A minibinder against a MerR family transcriptional regulator

The site on this MerR family transcriptional regulator poses a problem of mixed chemistry. Aromatic and aliphatic side chains, which favor burial, lie among lysines and arginines, which favor water or an opposite charge. A binder must accommodate both kinds of group on one small surface.

Target sequence: MQTLSIGELAERSGVASQAIRFYEKEKLMPPPRRTDANYRRYPLEAVDRLQFIVHAKQWGFTLQEIRELLMLQDANGDRAQAKRIAGEKLHKVREQIKHLTRIEAVLSKTLSECAGEGPMQEGCPIVEAIAEQTE

Starting binder, 69 residues with three helices: SSLDEMREEFRERLEESDEDDDDEEEDEKLFSAFQDFLDAVESGQEGGIKDPDGVDFDAFLDAFADYLS

The predicted pose of the binder on its target:
């Protein structure tokens, strides 16, 4: 029932007004209603929608993937498509976990072997371990 | 240059959007923010794009969204 100005929406969602306008231009936000004076009015649900966009970006979804998810939800579309999008993201997350796990293991071993003393030019296991890492 | 192409593509995107109620001043502000973002990428101050010559427009939009955050 209550509607919000763009400033009120920004305050409640934690999303800057320029970002809200950008998301509108990129069709992640539906165009708002206008008053007779041509001011934008947003429904309360816009707060949750913006927070979804921010959280999905934090998870590593692209704007295109987010747009697809929002379009599916808006049209009450097929969950199989949402599952495909999420599955592709899960694969990327799993690969990053493998990479970070390898880095953690190398750092852990290197730190346990380094005395933490002496000049860098005599050799540093930390620098050497970093130089030896491959993707 | 790839950054010059991104500027032109973004300008075209703003002109093509559904604008029945938008004014040119708001579009100019958003375009100016995009130019500031691209300047930051070119100078190395914005870390969202590591190889600007190797990415496309959609990748720039993704990074710009983070810049606006």
């Amino acid at each position: 029932m209550q509607t919000l100005s763009i400033g009120e929406l920004a305050e409640r969602s934690g999303v800057a007004s320029q970002a809200i306008r950008f998301y509108e231009k990129e069709k992640l936000m539906p165009p708002p209603r206008r008053t007779d004076a041509n001011y934008r009015r947003y429904p309360l649900e816009a707060v949750d929608r913006l927070q979804f966009i921010v959280h999905a970006k934090q998870w590593g979804f692209t704007l295109q993937e987010i747009r697809e998810l929002l379009m599916l939800q808006d049209a009450n579309g097929d969950r199989a498509q949402a599952k495909r999008i999420a599955g592709e993201k899960l694969h990327k997350v799993r690969e990053q976990i493998k990479h970070l796990t390898r880095i953690e293991a190398v750092l852990s071993k290197t730190l346990s072997e380094c005395a933490g003393e002496g000049p860098m030019q005599e050799g540093c296991p930390i620098v050497e371990a970093i130089a030896e890492q491959t993707e | 240059s790839s950054l010059d192409e991104m500027r032109e593509e973004f300008r075209e995107r703003l002109e093509e959007s559904d604008e029945d109620d938008d004014d040119e001043e708001e579009d100019e502000k958003l375009f100016s923010a995009f130019q500031d973002f691209l300047d930051a990428v070119e100078s190395g101050q914005e870390g969202g794009i590591k190889d600007p010559d190797g990415v496309d427009f959609d990748a720039f939009l993704d990074a710009f969204a983070d810049y606006l955050s």

Every statement about binding here rests on a prediction, and the structures too are computed rather than measured.

In the starting model, binder residues Phe10, Leu30, Leu61, Phe64, Ala65 and Leu68 meet Phe22 on a target helix. Binder aspartates pair with target Arg21, Lys25, Arg34 and Lys57, and binder Arg13 pairs with target Glu26. Substitutions always refer to the binder, and each trial is made from, and compared with, the parent, meaning the best design so far.

Trial 1. The L61A variant is predicted to bind far less strongly than the parent. Leu61, in the binder's third helix, rests against target Phe22, and with alanine there the binder can no longer be placed reliably on the target. A methyl group cannot fill the space of a leucine, so the likely cause is lost nonpolar contact with the ring.

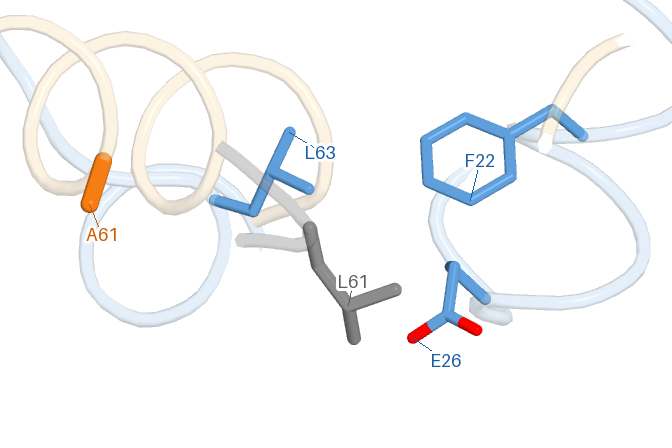
L61A laid onto the parent's pose, with the old side chain in gray, the new one in orange, and target Phe22, Glu26 and Leu63 in blue. Only one of the repeated predictions is pictured each time, with dashes for its possible hydrogen bonds; the text counts only contacts that most of the models share.

Trial 2. As for K29E+A65Q+D66H, the binder is expected to end up binding about as well as before. In the second helix, Glu29 keeps the backbone hydrogen bond to target Gln18 and adds a salt bridge to target Arg21. In the third, Gln65 retains alanine's contacts and hydrogen bonds to target Tyr23, while His66 lies against target Lys57 without the former salt bridge. Elsewhere, binder Asp23 and Ser69 gain polar contacts, while Phe10, Ser17 and Asp22 lose contacts. Gains and losses may cancel, and the parent is retained.

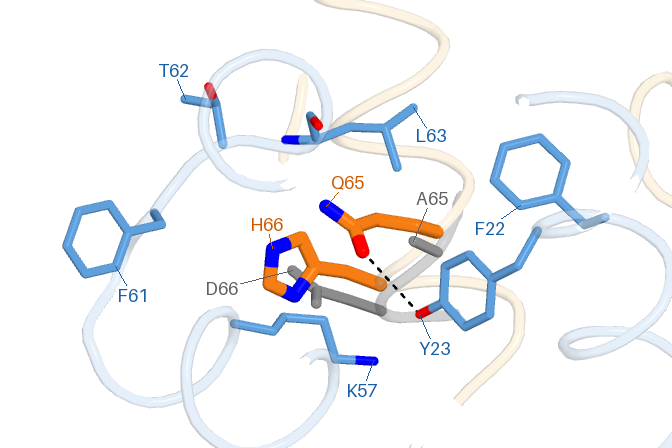
A65Q+D66H with target Phe22, Tyr23, Lys57 and Leu63.

Trial 3. Swapping in D22E leaves a far weaker predicted binder. Asp22, in the loop between the binder's first two helices, forms a salt bridge with Arg34 on a target strand, whereas the variant has no dependable binding position. Glutamate keeps the charge and adds only a methylene, which suggests that reach or loop conformation matters. The contacts alone do not explain so large a loss.

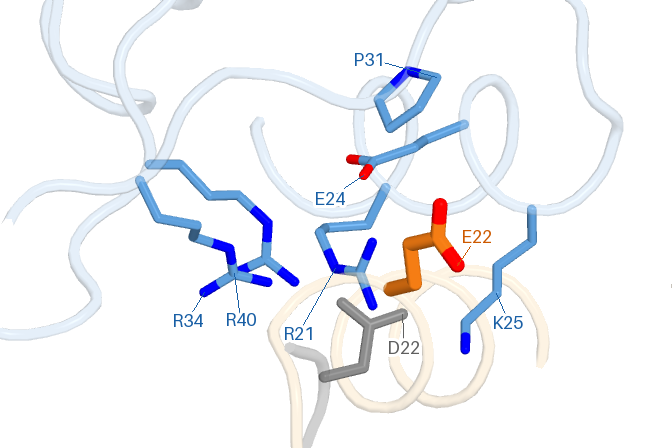
D22E superimposed on the parent's pose, near target Arg21, Lys25, Arg34 and Arg40.

Trial 4. The consequence of E26P is that predicted binding worsens sharply. The binder's Glu26 only grazes target Arg21 and Arg40, yet the modelled complex becomes uncertain once it is replaced. Proline lacks a backbone amide hydrogen and restricts the chain, so it may distort the second helix, besides removing a negative charge near the arginines.

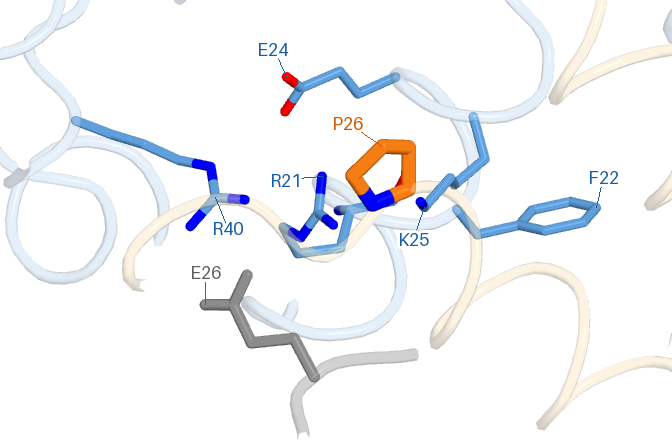
E26P laid onto the parent's pose, with target Arg21, Lys25 and Arg40.

Trial 5. With E26M+A33S+D62R+D66E, the binder's computed hold on the target loosens greatly. In the parent, Glu26 and Ala33 make only glancing contact, but Asp62 of the third helix lies against target Thr62 and hydrogen bonds to the backbone of target Leu63, and Asp66 pairs with target Lys57. The variant gives no trustworthy arrangement to inspect. A long, positive arginine is a poor stand-in for a short carboxylate, though its effect cannot be separated from the rest.

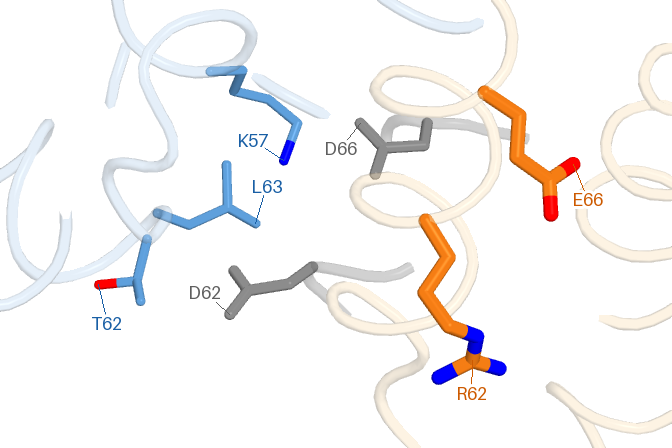
D62R+D66E overlaid on the parent's pose, beside target Lys57, Thr62 and Leu63.

Trial 6. E19R+L30F+L61D+D66N, applied to the parent, yields a much looser binder in the prediction. Binder Leu30 and Leu61 originally touch target Phe22, Asp66 pairs with target Lys57, and Glu19 in the loop has no regular partner. Afterward the binder's placement is unresolved. A carboxylate beside the ring, crowding from the larger phenylalanine and the lost salt bridge are all plausible contributors.

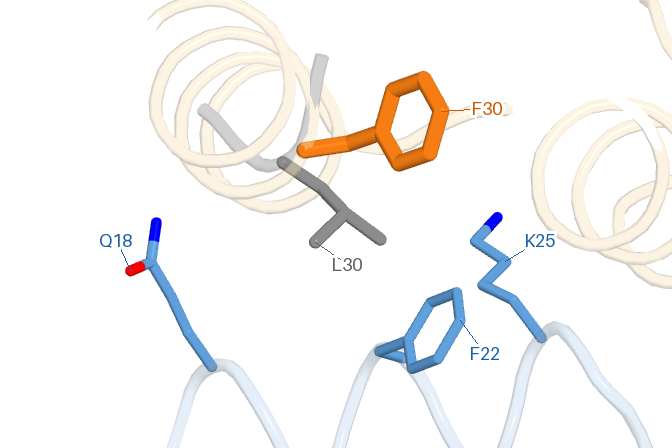
L30F laid onto the parent's pose, with target Gln18, Phe22 and Lys25.

Trial 7. Assessed for binding to the target, the F64V variant is predicted to bind far less strongly than the parent. Phe64 in the third helix meets target Phe22, and with valine no convincing complex emerges. The shorter side chain probably cannot reproduce the aromatic contact, and its branching close to the backbone is also less suited to a helix.

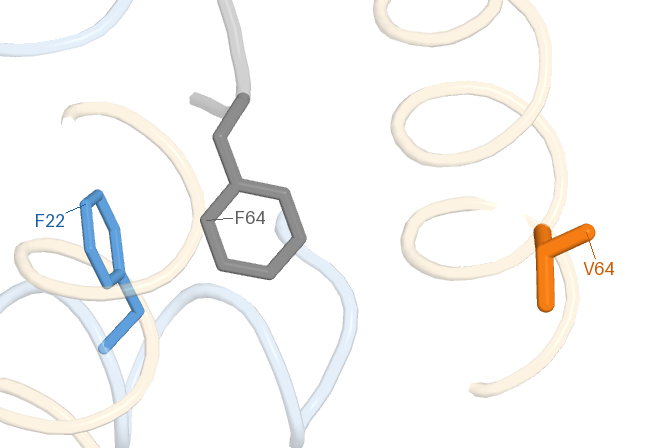
F64V superimposed on the parent's pose, next to target Phe22.

Trial 8. As for L61K, the modelled binder ends up binding far worse. Leucine's contact with target Phe22 gives way to an ill-defined interface. Lysine offers a long hydrocarbon stem, but its charged tip is costly to remove from water. Together with the alanine of trial 1, and consistent with the aspartate of trial 6, this suggests that position 61 needs both bulk and nonpolar character.

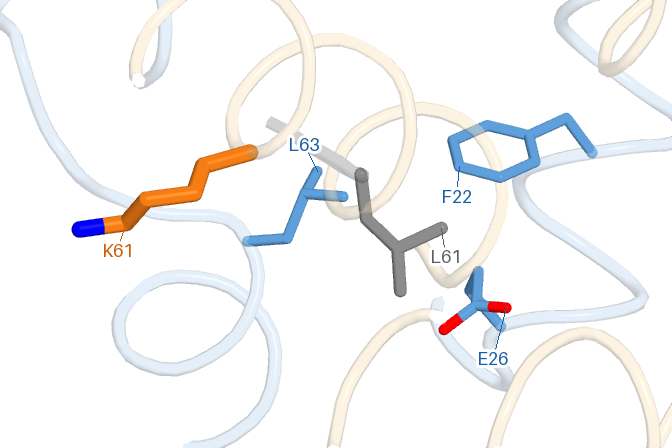
L61K overlaid on the parent's pose, with target Phe22, Glu26 and Leu63.

Trial 9. Swapping in F10V is expected to leave a much weaker binder. Phe10 reaches target Phe22 from the first helix, and the valine variant cannot be positioned with confidence. That contact also disappears in trial 2 at no net cost, so the damage here may extend to the stability of the helix or its fit within the binder.

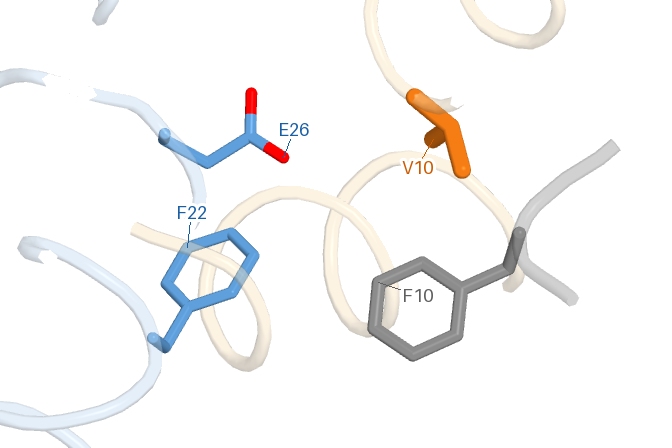
F10V laid onto the parent's pose, beside target Phe22 and Glu26.

Trial 10. In the case of L14Y, predicted binding holds. Leu14 of the first helix leans on target Lys25. Tyrosine keeps that contact, extends to target Phe22 and Glu26, hydrogen bonds to the latter and makes a backbone hydrogen bond with Lys25. The position seems to have room for a ring, but the richer contacts bring no clear advantage, and the substitution is not kept.

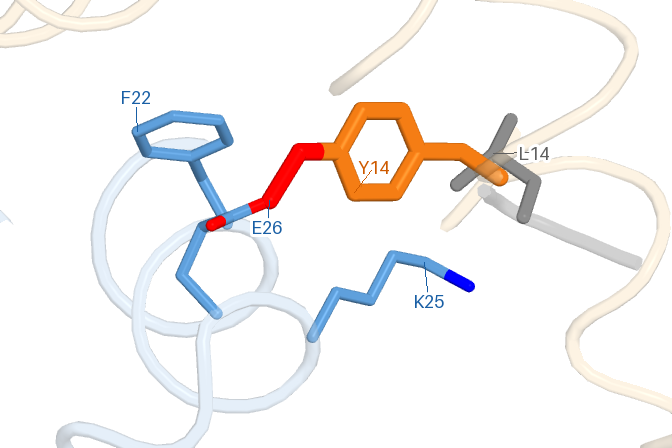
L14Y with target Phe22, Lys25 and Glu26.

Trial 11. With D21E+A33S+D62S+D66E, the predicted grip on the target loosens severely. The parent's Asp21 and Asp66 pair with target Arg34 and Lys57 respectively, Asp62 bonds to the target backbone at Leu63, and Ala33 skims target Gln18. The variant's contacts cannot be assigned reliably. Lengthening the acids may misalign their salt bridges, and serine may not replace the carboxylate at position 62. Trial 5 also alters positions 33, 62 and 66, so comparing the two singles out none of them.

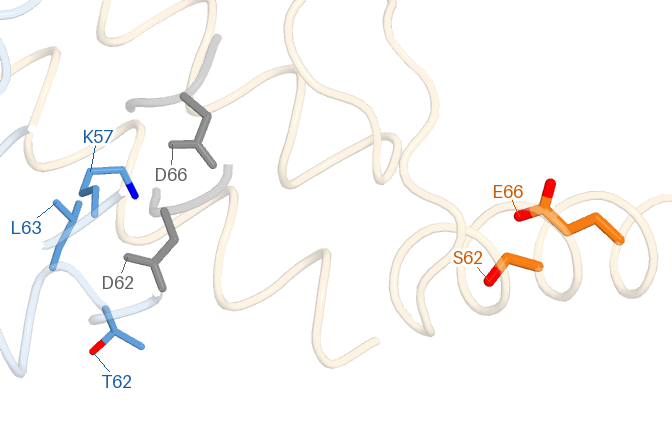
D62S+D66E superimposed on the parent's pose, near target Lys57, Thr62 and Leu63.

Trial 12. S17R+D21H+D27M+F64D yields a far looser computed binder. In the parent, Ser17 hydrogen bonds to target Lys25, Asp21 pairs with target Arg34, Asp27 pairs with target Arg21 and Lys25, and Phe64 touches target Phe22. The variant settles into no credible position. It withdraws acids from a basic surface, adds a positive charge there and puts a carboxylate where an aromatic contact was, any of which could contribute.

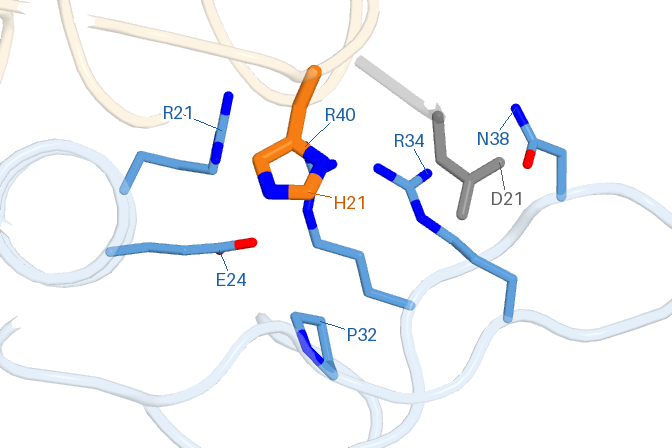
D21H laid onto the parent's pose, with target Arg21, Arg34, Asn38 and Arg40.

Trial 13. The K29V variant is predicted to bind more strongly than the parent. Lys29 in the second helix makes a backbone hydrogen bond to target Gln18, whereas valine has no persistent contact. Salt bridges from binder Asp22 to target Arg34 and from binder Asp27 to target Arg21 also lapse, so the contacts do not explain the gain. Removing a positive charge near a basic surface may help, although the glutamate of trial 2 does so too, with no net gain alongside its companions. K29V is carried forward into the new parent.

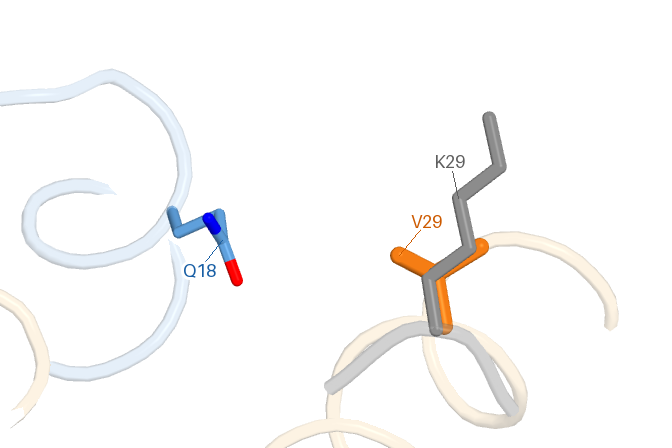
K29V beside target Gln18.

Trial 14. As for S17N+D23E+S32Q+G48A, the binder ends up with about the same predicted affinity. Ser17 of the first helix now only brushes target Lys25, and asparagine hydrogen bonds to that residue's backbone. In the loop, Asp23 pairs with target Arg34, and the longer glutamate reaches Lys25 as well. Positions 32 and 48 make no lasting contact before or after. Exposed polar bonds compete with water, which may limit their value here. The parent stays.

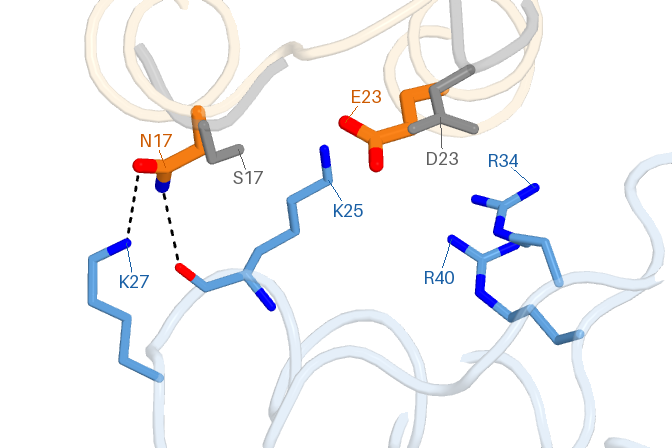
D23E+S17N with target Lys25, Lys27, Arg34 and Arg40.

Trial 15. Swapping in D18N+E26D+G47P+V55D is expected to leave a roughly equally good binder. Asn18 gives up the loop aspartate's salt bridge to target Lys25, while binder Asp26 keeps the glutamate's bridge to target Arg40 and also pairs with target Arg21. Loop positions 47 and 55 remain without steady partners. The electrostatic changes may offset each other, and none of the substitutions is adopted.

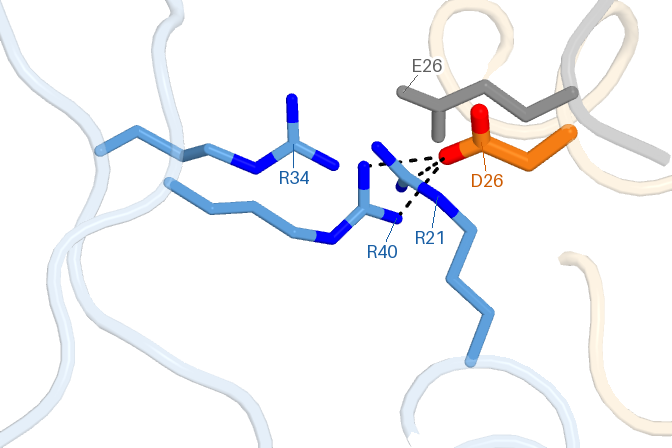
E26D with target Arg21, Arg34 and Arg40.

Trial 16. The consequence of F10D+L30A+D62E is a steep fall in predicted binding. The parent's Phe10 and Leu30 both contact target Phe22, and Asp62 bonds to the backbone of target Leu63. No reliable complex is found for the variant. Stripping nonpolar cover from the ring is a likely cause, in keeping with trial 9, but the longer acid at position 62 may share the blame.

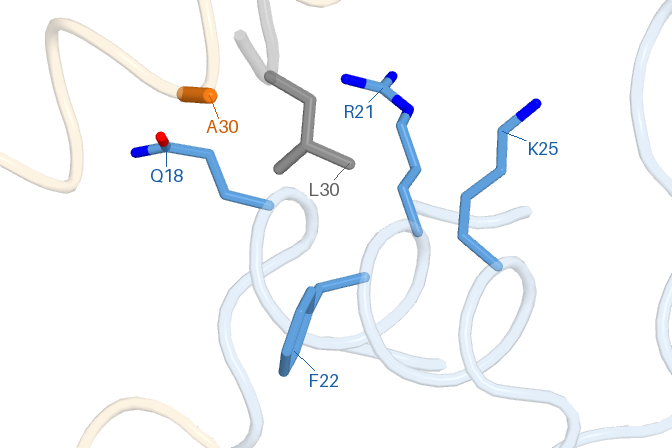
L30A overlaid on the parent's pose, near target Gln18, Arg21, Phe22 and Lys25.

Trial 17. With S69Q, the modelled hold on the target is essentially unchanged. The binder's terminal serine has no consistent partner, and glutamine makes only marginal contact with target Val54. A polar side chain at a chain end probably stays largely in water. The parent keeps its serine.

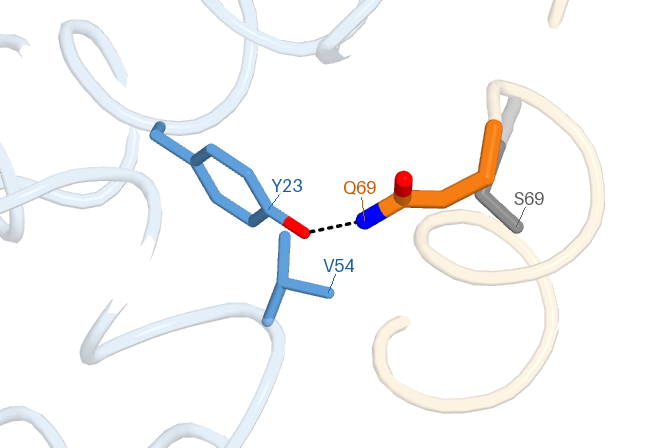
S69Q with target Tyr23 and Val54.

Trial 18. S17N+D18A+S69Q, applied to the parent, yields a tighter predicted binder. Where serine made little contact, Asn17 hydrogen bonds to the backbone of target Lys25 and lies against target Lys27, and Gln69 now hydrogen bonds to target Tyr23. Ala18 surrenders the salt bridge to Lys25, which binder Asp22 takes up, while binder Asp23 releases target Arg34. S17N and S69Q bring no evident gain in trials 14 and 17, but D18A is never tested alone, so the benefit belongs to the set, perhaps through a rearranged loop. All three are carried forward.

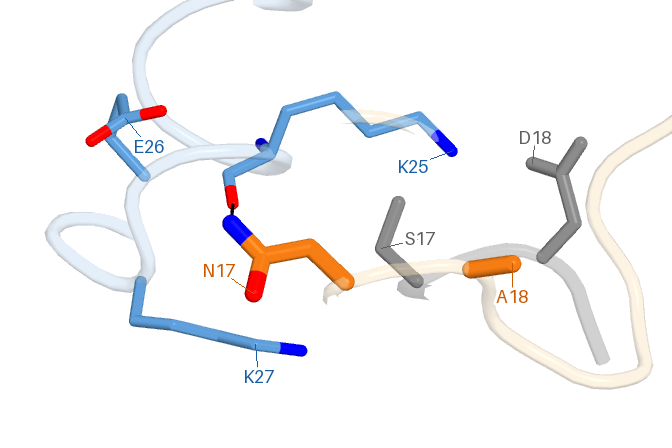
S17N+D18A with target Lys25, Glu26 and Lys27.

Trial 19. The L14I+V29E+F31Y+Q35S variant is computed to bind more strongly than the parent. Ile14 preserves leucine's contact with target Lys25, Glu29 restores the backbone hydrogen bond to target Gln18, and positions 31 and 35 in the second helix still have no regular target partner. Binder Arg13 now lies against target Glu26, Asn17 gains a backbone hydrogen bond to target Lys27, and Asp21 pairs with target Arg34, while Gln69 loses its bond to target Tyr23. An acid at position 29 plausibly suits the basic surface, but no substitution is isolated. All four are kept.

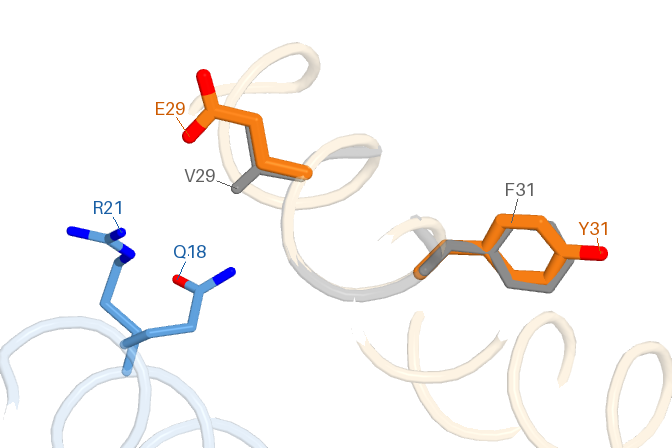
V29E+F31Y with target Gln18 and Arg21.

The best design overall is that of trial 19. It differs from the start by L14I+S17N+D18A+K29E+F31Y+Q35S+S69Q and is predicted to bind far better, with a confidently modelled interface.

Final sequence: SSLDEMREEFRERIEENAEDDDDEEEDEELYSAFSDFLDAVESGQEGGIKDPDGVDFDAFLDAFADYLQ

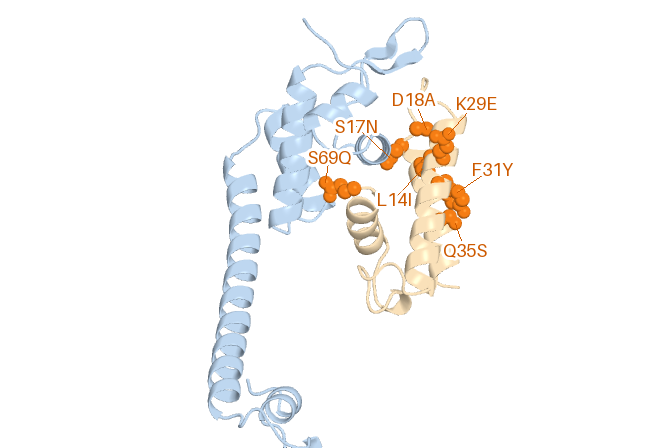
The whole final complex, with the target in pale blue, the binder in pale orange and the side chains that differ from the start as orange spheres.

The predictions favor, above all, a nonpolar enclosure for target Phe22, built from binder Phe10, Leu30, Leu61, Phe64, Ala65 and Leu68. Single substitutions give the firmest support for large hydrophobic side chains at positions 10, 61 and 64. Nearby, position 14 accepts leucine, isoleucine or tyrosine against target Lys25.

Around this center, the predictions favor acids facing the target's basic residues. In the final model, binder Glu19 meets target Lys27, binder Asp21 and Asp22 meet Arg34, binder Asp22 and Asp27 meet Lys25, and binder Glu26 meets Arg40. The better designs carry valine or glutamate rather than lysine at position 29, and the best has Asn17 bonded to the target backbone. They also keep Asp62 against the backbone of target Leu63 and Asp66 against target Lys57, although these positions are tested only in combinations, one of which tolerates histidine at 66.

The changes to avoid, on these predictions, are shrinking the large side chains around target Phe22 or giving them a charge, placing proline at binder position 26, and treating aspartate and glutamate as interchangeable at binder position 22.